# Fitting an antibody Fv to a DUF6916 protein

The target is a DUF6916 domain-containing protein from Azospirillaceae, possibly just one domain of it: MLDIVTRDMFFPHLDKKWVLEDGGGGYLELTLVKADPMHRTKIALVQRMPFLLIFRGPSDKIANEGTYNLSHPIVGTIEGVNVVPTMDLMDPDYPGARYYQVIFC

The starting binder is an antibody Fv: VH: QVKLQQSGAEFVKAGASVKLSCKTSGYTYTTIYIHWVKQSPGQGLEWIGEIVLSSGKTNYNQKFKGKATLTVDKSSSTAYMHLNSLTSEDSAVYYCTSTSAVWSSWGQGTTVTVSS VL: DIELTQSPLSLPVSLGDQASISCTSSQSSESGNFNPRMHWYLQKPGQSPKLLIYTTSNLASGVPDRFSGSGSGTDFTLKISRVEAADLGIYFCSQYSNGVLTFGGGTKLEIK

A model of the two together, with the target as the first chain:
């Protein structure tokens, strides 16, 4: 399932609301702010171009590093996504926001 | 959109078994969890269990363990629910549904009528 | 083991009235830093449930903005600012928690 996920599934939904779902029935709303390709010229065995997603989350809630379901009303639900907290992008319009990265290799 | 198409009405005698189907379509890469839900006449919605379409992994409401068995056929993208040892209390509309935090799709329901 | 209690069980209205339906969860699902999710469905006679509101306050596609949802912790509310004939039916709240899908008992919205 994760091996068929491509950057083009996300790119049309930049600046749109996405949701992380934990295993307990909880959710966390995020905004997709980056969907960038990651070029790897050395690795010929990769079946998919690697890419990076960055999500912006609320300042008052924290998703710890872990595995989540990532959902969008149009794209659907992608199970088993590894989500890692990352550096603040320092956007003045979103002071104190928390950021998360997802890498597809 | 995920679409769910359920099998037709069932008229069966008490003590028999029935196997209901829920065919899924309209998705490419979405993980599909199929929940089965019972609605008795004039009553609310009762969760029976869930099955993951890709793996066949199940989770049951304890009340329905021994009554319901959930299976999948990955090649046809179809989930099944087998109900055994039917009684009049099993007469209901049975729904399959797939839902997440941000979307939900329901089948049209299958009516099961159990006669003595 | 979550139970959802809806109130009222029956809500008679005139067309154009405001309507408010409540759903109370027996336990908060704010585990860690994640928000509890609550879905609202409308079931019309002879039809399957249809999603109106997902994750407490988000309108499903095609649902008019006279519907709204709110809530936190254990208490959740669905509101209709001006009831239309198409809004009549039975409303259910629903929550997925710890591998279990739970439904409220339903609220019948009907003409006085």
């Amino acid at each position: 399932m994760l091996d068929i996920v491509t950057r083009d599934m996300f790119f049309p939904h930049l600046d749109k609301k996405w949701v992380l779902e934990d295993g307990g029935g909880g959710y966390l709303e995020l905004t997709l702010v980056k969907a960038d390709p990651m070029h790897r010229t050395k690795i010929a065995l990769v079946q998919r171009m690697p890419f990076l997603l960055i999500f912006r989350g609320p300042s008052d809630k924290i998703a710890n590093e872990g595995t989540y379901n990532l959902s969008h009303p149009i794209v659907g639900t992608i199970e088993g996504v590894n989500v890692v907290p990352t550096m603040d992008l320092m956007d003045p319009d979103y002071p104190g926001a928390r950021y998360y990265q997802v890498i597809f290799c | 959109q995920v679409k769910l198409q359920q099998s037709g009405a069932e008229f069966v005698k008490a003590g028999a078994s029935v196997k209901l189907s829920c065919k899924t379509s309209g998705y490419t890469y979405t993980t599909i969890y199929i929940h089965w839900v019972k609605q008795s006449p004039g009553q609310g919605l009762e969760w029976i269990g869930e099955i993951v379409l890709s793996s066949g992994k199940t989770n049951y409401n304890q009340k329905f363990k021994g009554k319901a068995t959930l299976t999948v056929d990955k090649s046809s993208s179809t989930a099944y629910m087998h109900l055994n040892s039917l009684t009049s209390e099993d007469s209901a509309v049975y729904y399959c549904t797939s839902t997440s935090a941000v979307w939900s799709s329901w089948g049209q329901g299958t009516t099961v009528t159990v006669s003595s | 083991d979550i139970e959802l209690t809806q109130s009222p069980l029956s809500l008679p209205v005139s067309l154009g009235d405001q309507a408010s339906i409540s759903c109370t969860s027996s336990q908060s699902s704010e585990s860690g830093n994640f928000n509890p999710r609550m879905h609202w469905y409308l079931q019309k006679p002879g039809q399957s449930p249809k999603l109106l509101i997902y994750t407490t306050s988000n309108l499903a596609s095609g649902v008019p903005d006279r519907f709204s949802g709110s809530g936190s912790g254990t208490d959740f509310t669905l509101k209709i600012s001006r009831v239309e004939a198409a809004d009549l039916g039975i409303y259910f709240c629903s929550q997925y928690s710890n591998g279990v899908l739970t439904f409220g008992g339903g609220t019948k919205l009907e003409i006085k």

HC and LC denote the binder's heavy and light chains, each numbered sequentially. Nothing here comes from a binding experiment; all structures and outcomes are predictions.

## The site

On the target, the site spans strands carrying Val19, Glu21, Tyr27, Thr77 and Glu79, a glycine loop from Gly23 to Gly25, and a helical patch at Ile4 and Met9. The HC covers the helical patch and neighboring strands, while the LC lies along the glycine loop and Tyr27. Each variant is built on and compared with the incumbent, the best design so far.

## HC CDR3 and LC CDR1 at the strands

Introducing HC V102P is predicted to lower binding sharply. HC Val102 nestles against target Val19, Ser71, His72 and Pro73, whereas the proline variant cannot be placed with confidence. Proline removes a backbone NH and restricts the chain, so it may distort the loop.

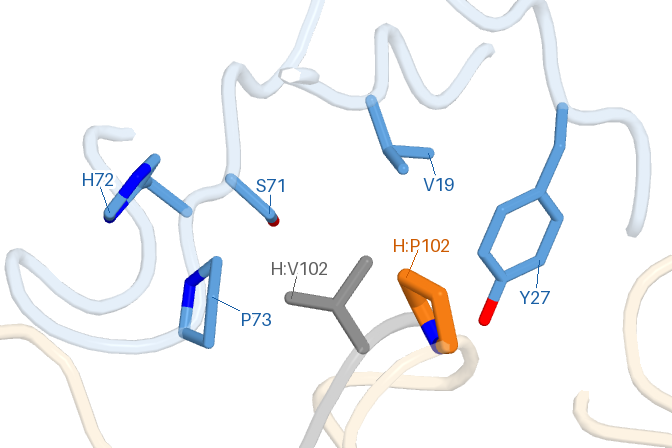
HC V102P beside target Val19, Tyr27, Ser71, His72 and Pro73, with the old side chain gray, the new one orange and target residues blue. Only one of the repeated predictions is pictured each time, with dashes for its possible hydrogen bonds; the text goes by what most predictions agree on, which may be fewer bonds.

Here's my read on LC R37I: probably a gain in predicted affinity. The arginine's salt bridge to target Glu21 disappears, but isoleucine stays against target Gly25 and Tyr27 and adds a backbone hydrogen bond to Gly25. HC Ala101 also gains packing on target Val19 and Tyr27. A compact hydrophobic residue may let the surfaces close up. This variant becomes the incumbent.

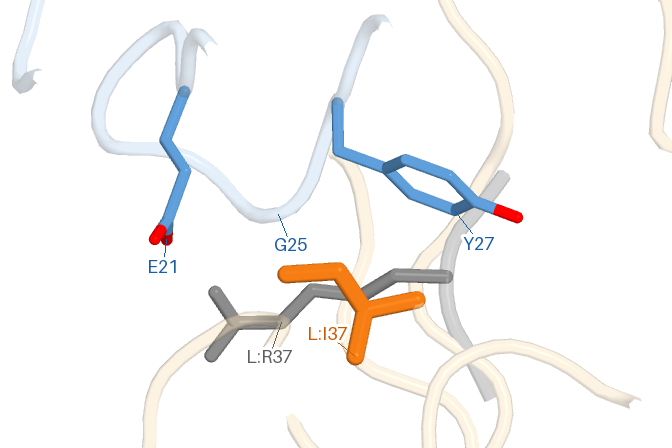
LC R37I with target Glu21, Gly25 and Tyr27.

With HC W103Y, the binder is expected to bind about as tightly. Tryptophan hydrogen-bonds to target Thr77, which tyrosine only grazes, so that bond seems to contribute little. The incumbent keeps tryptophan.

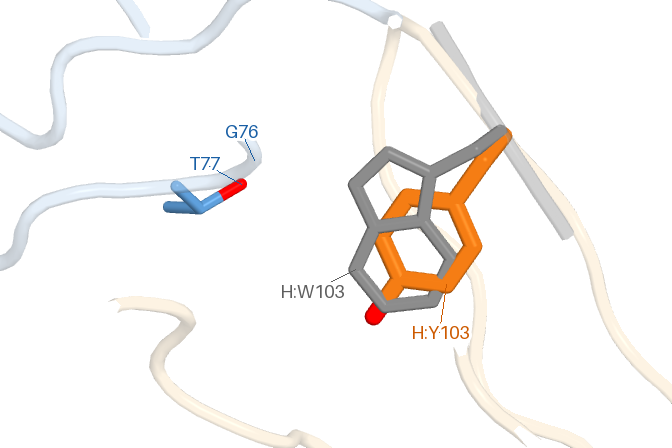
HC W103Y with target Gly76 and Thr77.

## The helical patch and the glycine loop

For this binder, HC Y29L is predicted to be binding-neutral. Tyrosine rests on target Ile4, Met9 and Ile78; leucine keeps the first two and trades Ile78 for Val5. The patch apparently accepts either aromatic or aliphatic cover. Tyrosine stays.

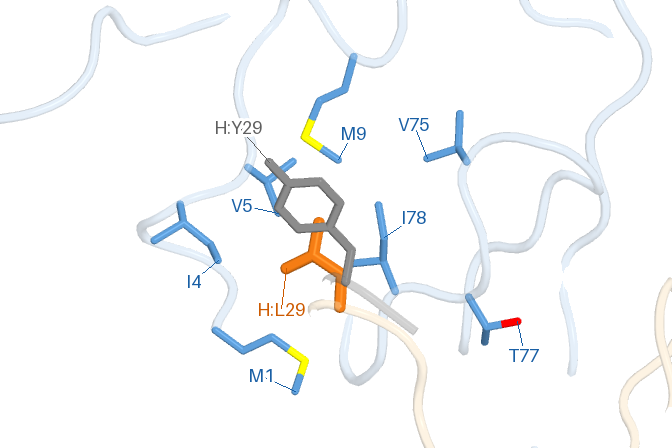
HC Y29L with target Ile4, Val5, Met9 and Ile78 among the surrounding residues.

Introducing LC Y96F should leave predicted binding intact. Tyrosine lies against target Gly24 and Gly25, while phenylalanine only brushes Glu21 and Gly25. LC Asn98 loses its backbone bond to target Gly24, but HC Tyr33 gains a hydrogen bond to target Glu79, perhaps compensating. The incumbent is unchanged.

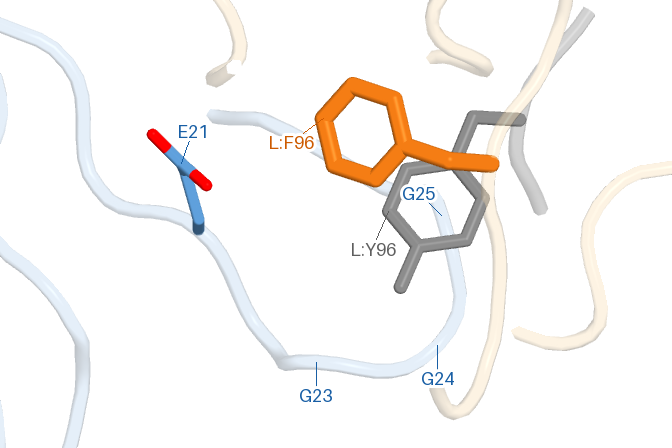
LC Y96F with target Glu21 and Gly23 to Gly25.

My read on LC N35Q is probably no real difference in computed affinity. Both residues lean on target Tyr27 and pair with its backbone, and glutamine's extra hydrogen bond to Tyr27 brings no evident benefit. The main chain may matter most here. Asparagine stays.

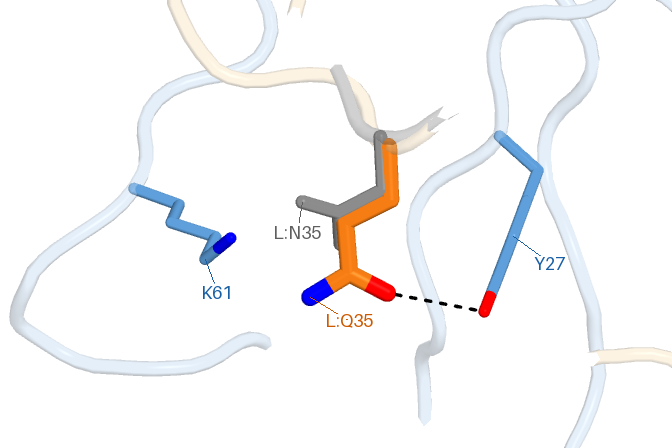
LC N35Q with target Tyr27 and Lys61.

With HC W103E and LC N58I/Y96W/G99Q together, the binder is expected to bind far less tightly. In the incumbent, HC Trp103 hydrogen-bonds to target Thr77 and LC Asn58 to target Lys17, while LC Tyr96 and Gly99 meet the glycine loop. The variant has no reliable binding geometry. Added bulk at the loop or lost polar partners could be responsible, but the substitutions cannot be separated.

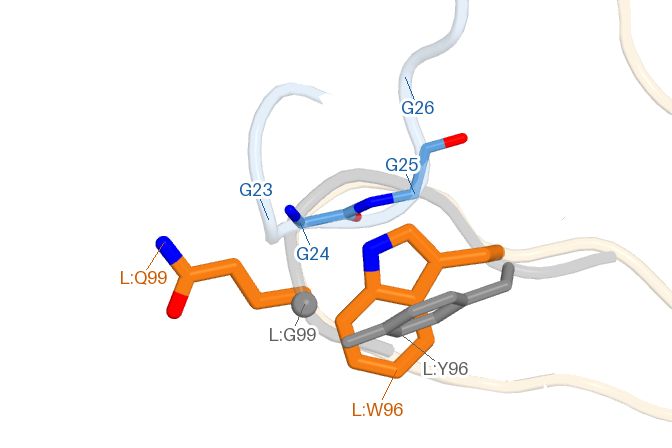
LC Y96W/G99Q laid onto the earlier design's pose, with target Gly23 to Gly26.

## Around Glu21 and the rim

For this binder, HC A101I hinders predicted binding. Isoleucine touches the same target residues as alanine, Val19, Glu21 and Tyr27, but loses the backbone hydrogen bond to Glu21. The bonds from HC Thr31 to target Glu79 and HC Trp103 to target Thr77 also go, though others form. The branched side chain probably crowds a space that fits a methyl group, and alanine stays.

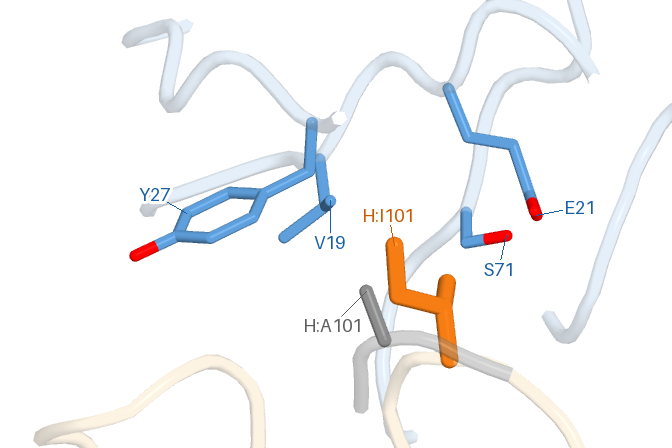
HC A101I with target Val19, Glu21, Tyr27 and Ser71.

Introducing LC Y54L is expected to leave binding much as it is. This framework tyrosine only skims target Pro73, and leucine makes no lasting contact. Some contacts shift elsewhere, but the position itself looks peripheral. The substitution is not kept.

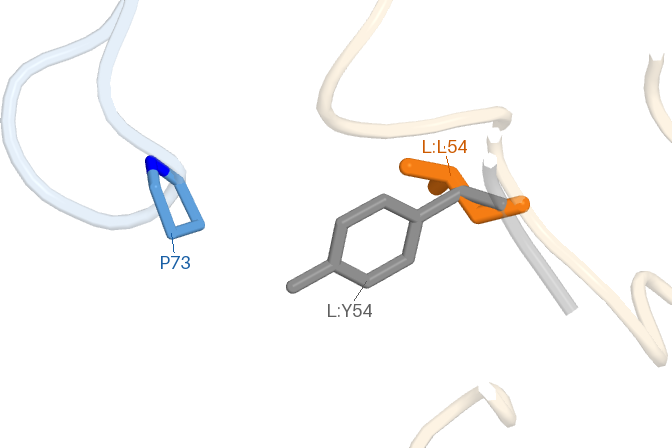
LC Y54L with target Pro73.

Here's my read on HC Y29W/S54D/S100Y with LC N58I: probably a large loss in predicted affinity. The substitutions enlarge HC Tyr29 at the helical patch, add charge at the noncontacting HC Ser54, put a ring at HC Ser100 near target Glu21, and remove LC Asn58's bond to target Lys17. No trustworthy complex emerges. LC N58I also appears in the earlier combination, which makes it a suspect, but it is never tested alone.

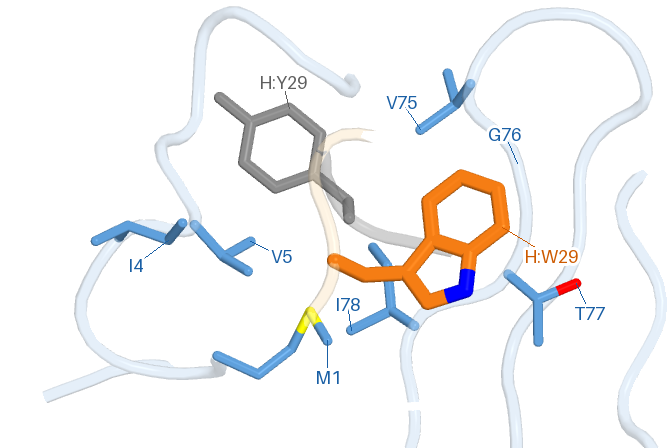
HC Y29W laid onto the earlier design's pose, with target residues including Ile4, Val5, Thr77 and Ile78.

## The LC loops and their neighbors

With LC P36S, the binder is expected to bind more tightly. Proline and serine both make only glancing contact with target Gly25 and Tyr27, so the contacts do not explain the gain. Serine may let the flanking residues settle more easily against the target backbone. It joins LC R37I in the new incumbent.

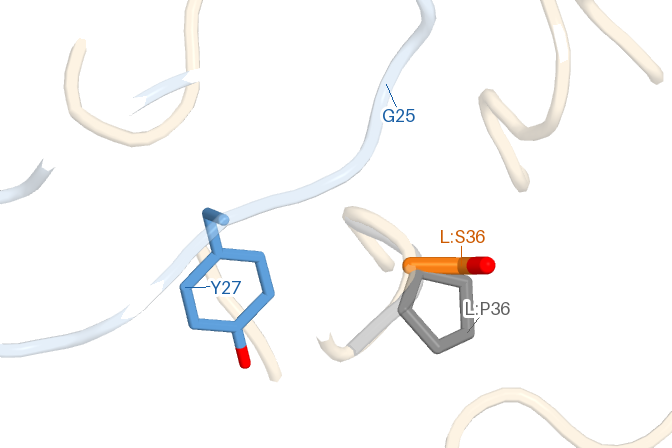
LC P36S with target Gly25 and Tyr27.

For this binder, LC Y96R strongly hinders predicted binding. In the current incumbent, tyrosine covers target Gly24 and Gly25 and hydrogen-bonds to the Gly23 backbone. Arginine hardly reaches Gly25, and LC Gly99 loses its backbone bond to target Gly24. Phenylalanine also loosens contact here yet is tolerated, so arginine's charge or flexibility may be the real problem. Tyrosine stays.

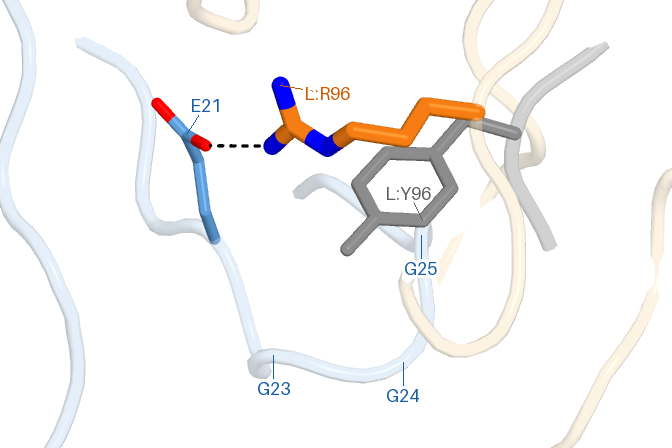
LC Y96R with target Glu21 and Gly23 to Gly25.

Introducing HC T99L with LC E30D/N35S/G99N is predicted to raise binding. LC Ser35 gives up asparagine's hydrogen bond to target Lys61 but keeps the pairing with Tyr27, and LC Asn99 preserves the backbone bond to target Gly24. LC Asp30 comes within faint reach of Lys61, a complementary charge, while HC position 99 still has no stable target contact. Neither these contacts nor any single substitution clearly accounts for the gain. The whole set enters the incumbent.

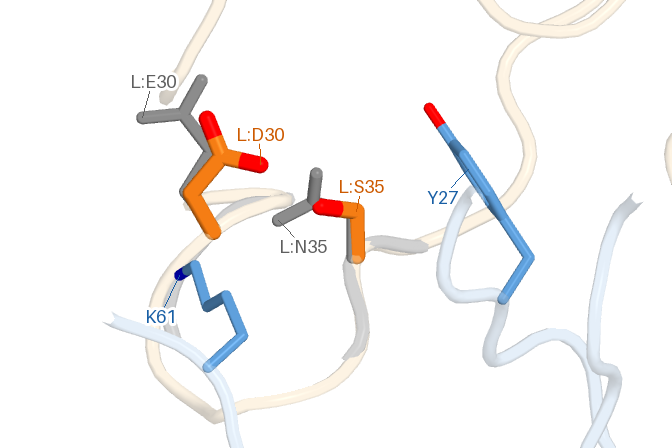
LC N35S/E30D with target Tyr27 and Lys61.

My read on HC S100R with LC N33D/S35N/Y96H is probably a steep drop in computed affinity. Where serine barely makes contact, HC Arg100 forms salt bridges with target Glu21 and Glu79. LC Asp33 keeps the bond to the target Ile62 backbone, and LC Asn35 regains its bond to target Lys61. However, LC His96 slips off target Gly24, and HC Tyr29 loses its backbone pairing with target Glu79. The cause is unresolved, but the new salt bridges do not secure a gain. The incumbent stands.

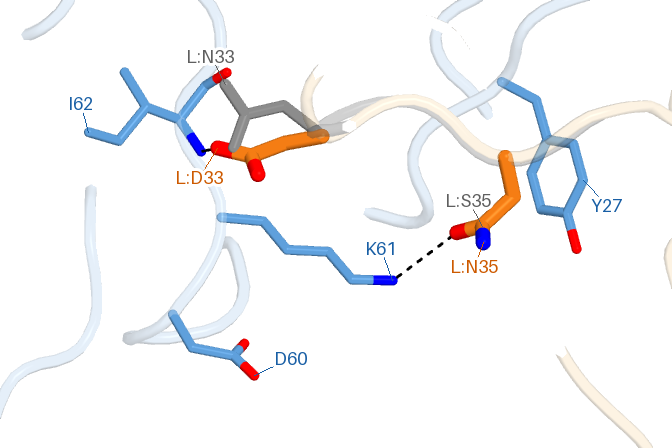
LC N33D/S35N with target Tyr27, Asp60, Lys61 and Ile62.

With LC F34Q, the binder is expected to bind less tightly. Phenylalanine sits among target Leu20, Gly26, Tyr27, Leu28, Ala63 and Tyr68. Glutamine retains only Gly26, and LC Asn33 loses its bond to the target Ile62 backbone. A polar amide seems a poor filler for this largely hydrophobic pocket, so phenylalanine stays.

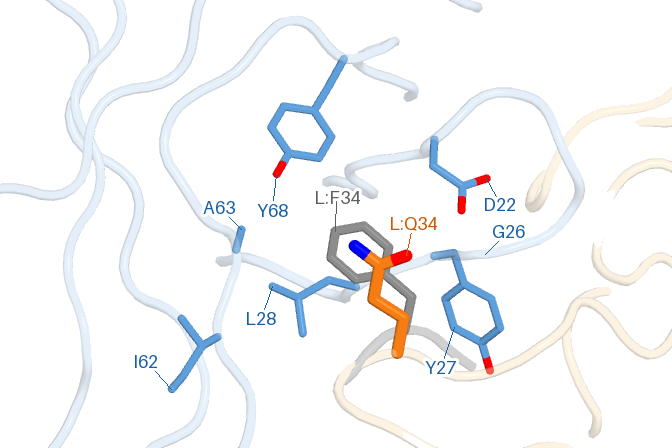
LC F34Q with target residues including Gly26, Tyr27, Leu28, Ala63 and Tyr68.

## The assembled interface

The best design carries HC T99L and LC E30D/N35S/P36S/R37I/G99N. It is predicted to bind far better than the starting Fv, with moderate confidence in the modelled interface.

Its sequence is: VH: QVKLQQSGAEFVKAGASVKLSCKTSGYTYTTIYIHWVKQSPGQGLEWIGEIVLSSGKTNYNQKFKGKATLTVDKSSSTAYMHLNSLTSEDSAVYYCTSLSAVWSSWGQGTTVTVSS VL: DIELTQSPLSLPVSLGDQASISCTSSQSSDSGNFSSIMHWYLQKPGQSPKLLIYTTSNLASGVPDRFSGSGSGTDFTLKISRVEAADLGIYFCSQYSNNVLTFGGGTKLEIK

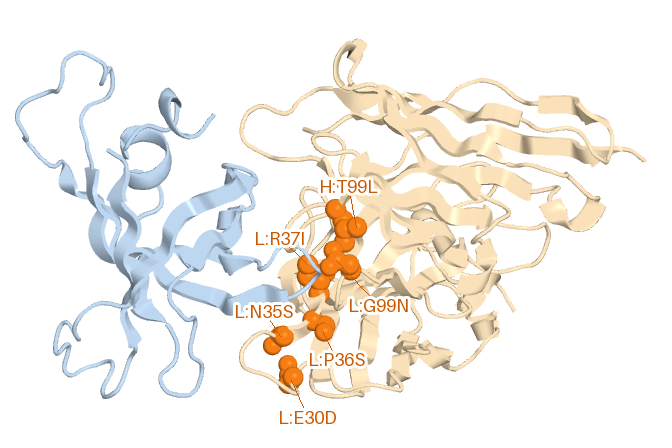
The final complex, with the target pale blue, the binder pale orange and side chains that differ from the start as orange spheres.

## What this target wants

The predictions favor close nonpolar packing supported by backbone hydrogen bonds. On the LC, that means phenylalanine at 34 in the pocket by target Leu20, Leu28 and Tyr68, serine rather than proline at 36, and isoleucine at 37 against target Gly25 and Tyr27. LC position 35 pairs with the Tyr27 backbone and accepts several polar side chains. At the glycine loop, LC 96 does best with tyrosine or phenylalanine, while LC 98 and 99 bond to target Gly24 through their main chains.

On the HC, the models favor a small alanine at 101, valine at 102, and tyrosine or leucine at 29 over the helical patch. HC 103 tolerates tryptophan or tyrosine.

They argue against proline at HC 102, branched bulk at HC 101, glutamine at LC 34 and arginine at LC 96, and more tentatively against removing LC Asn58's bond to target Lys17. Target Glu21 looks like an invitation to add a positive charge, but the favored design meets it with an alanine and a backbone hydrogen bond.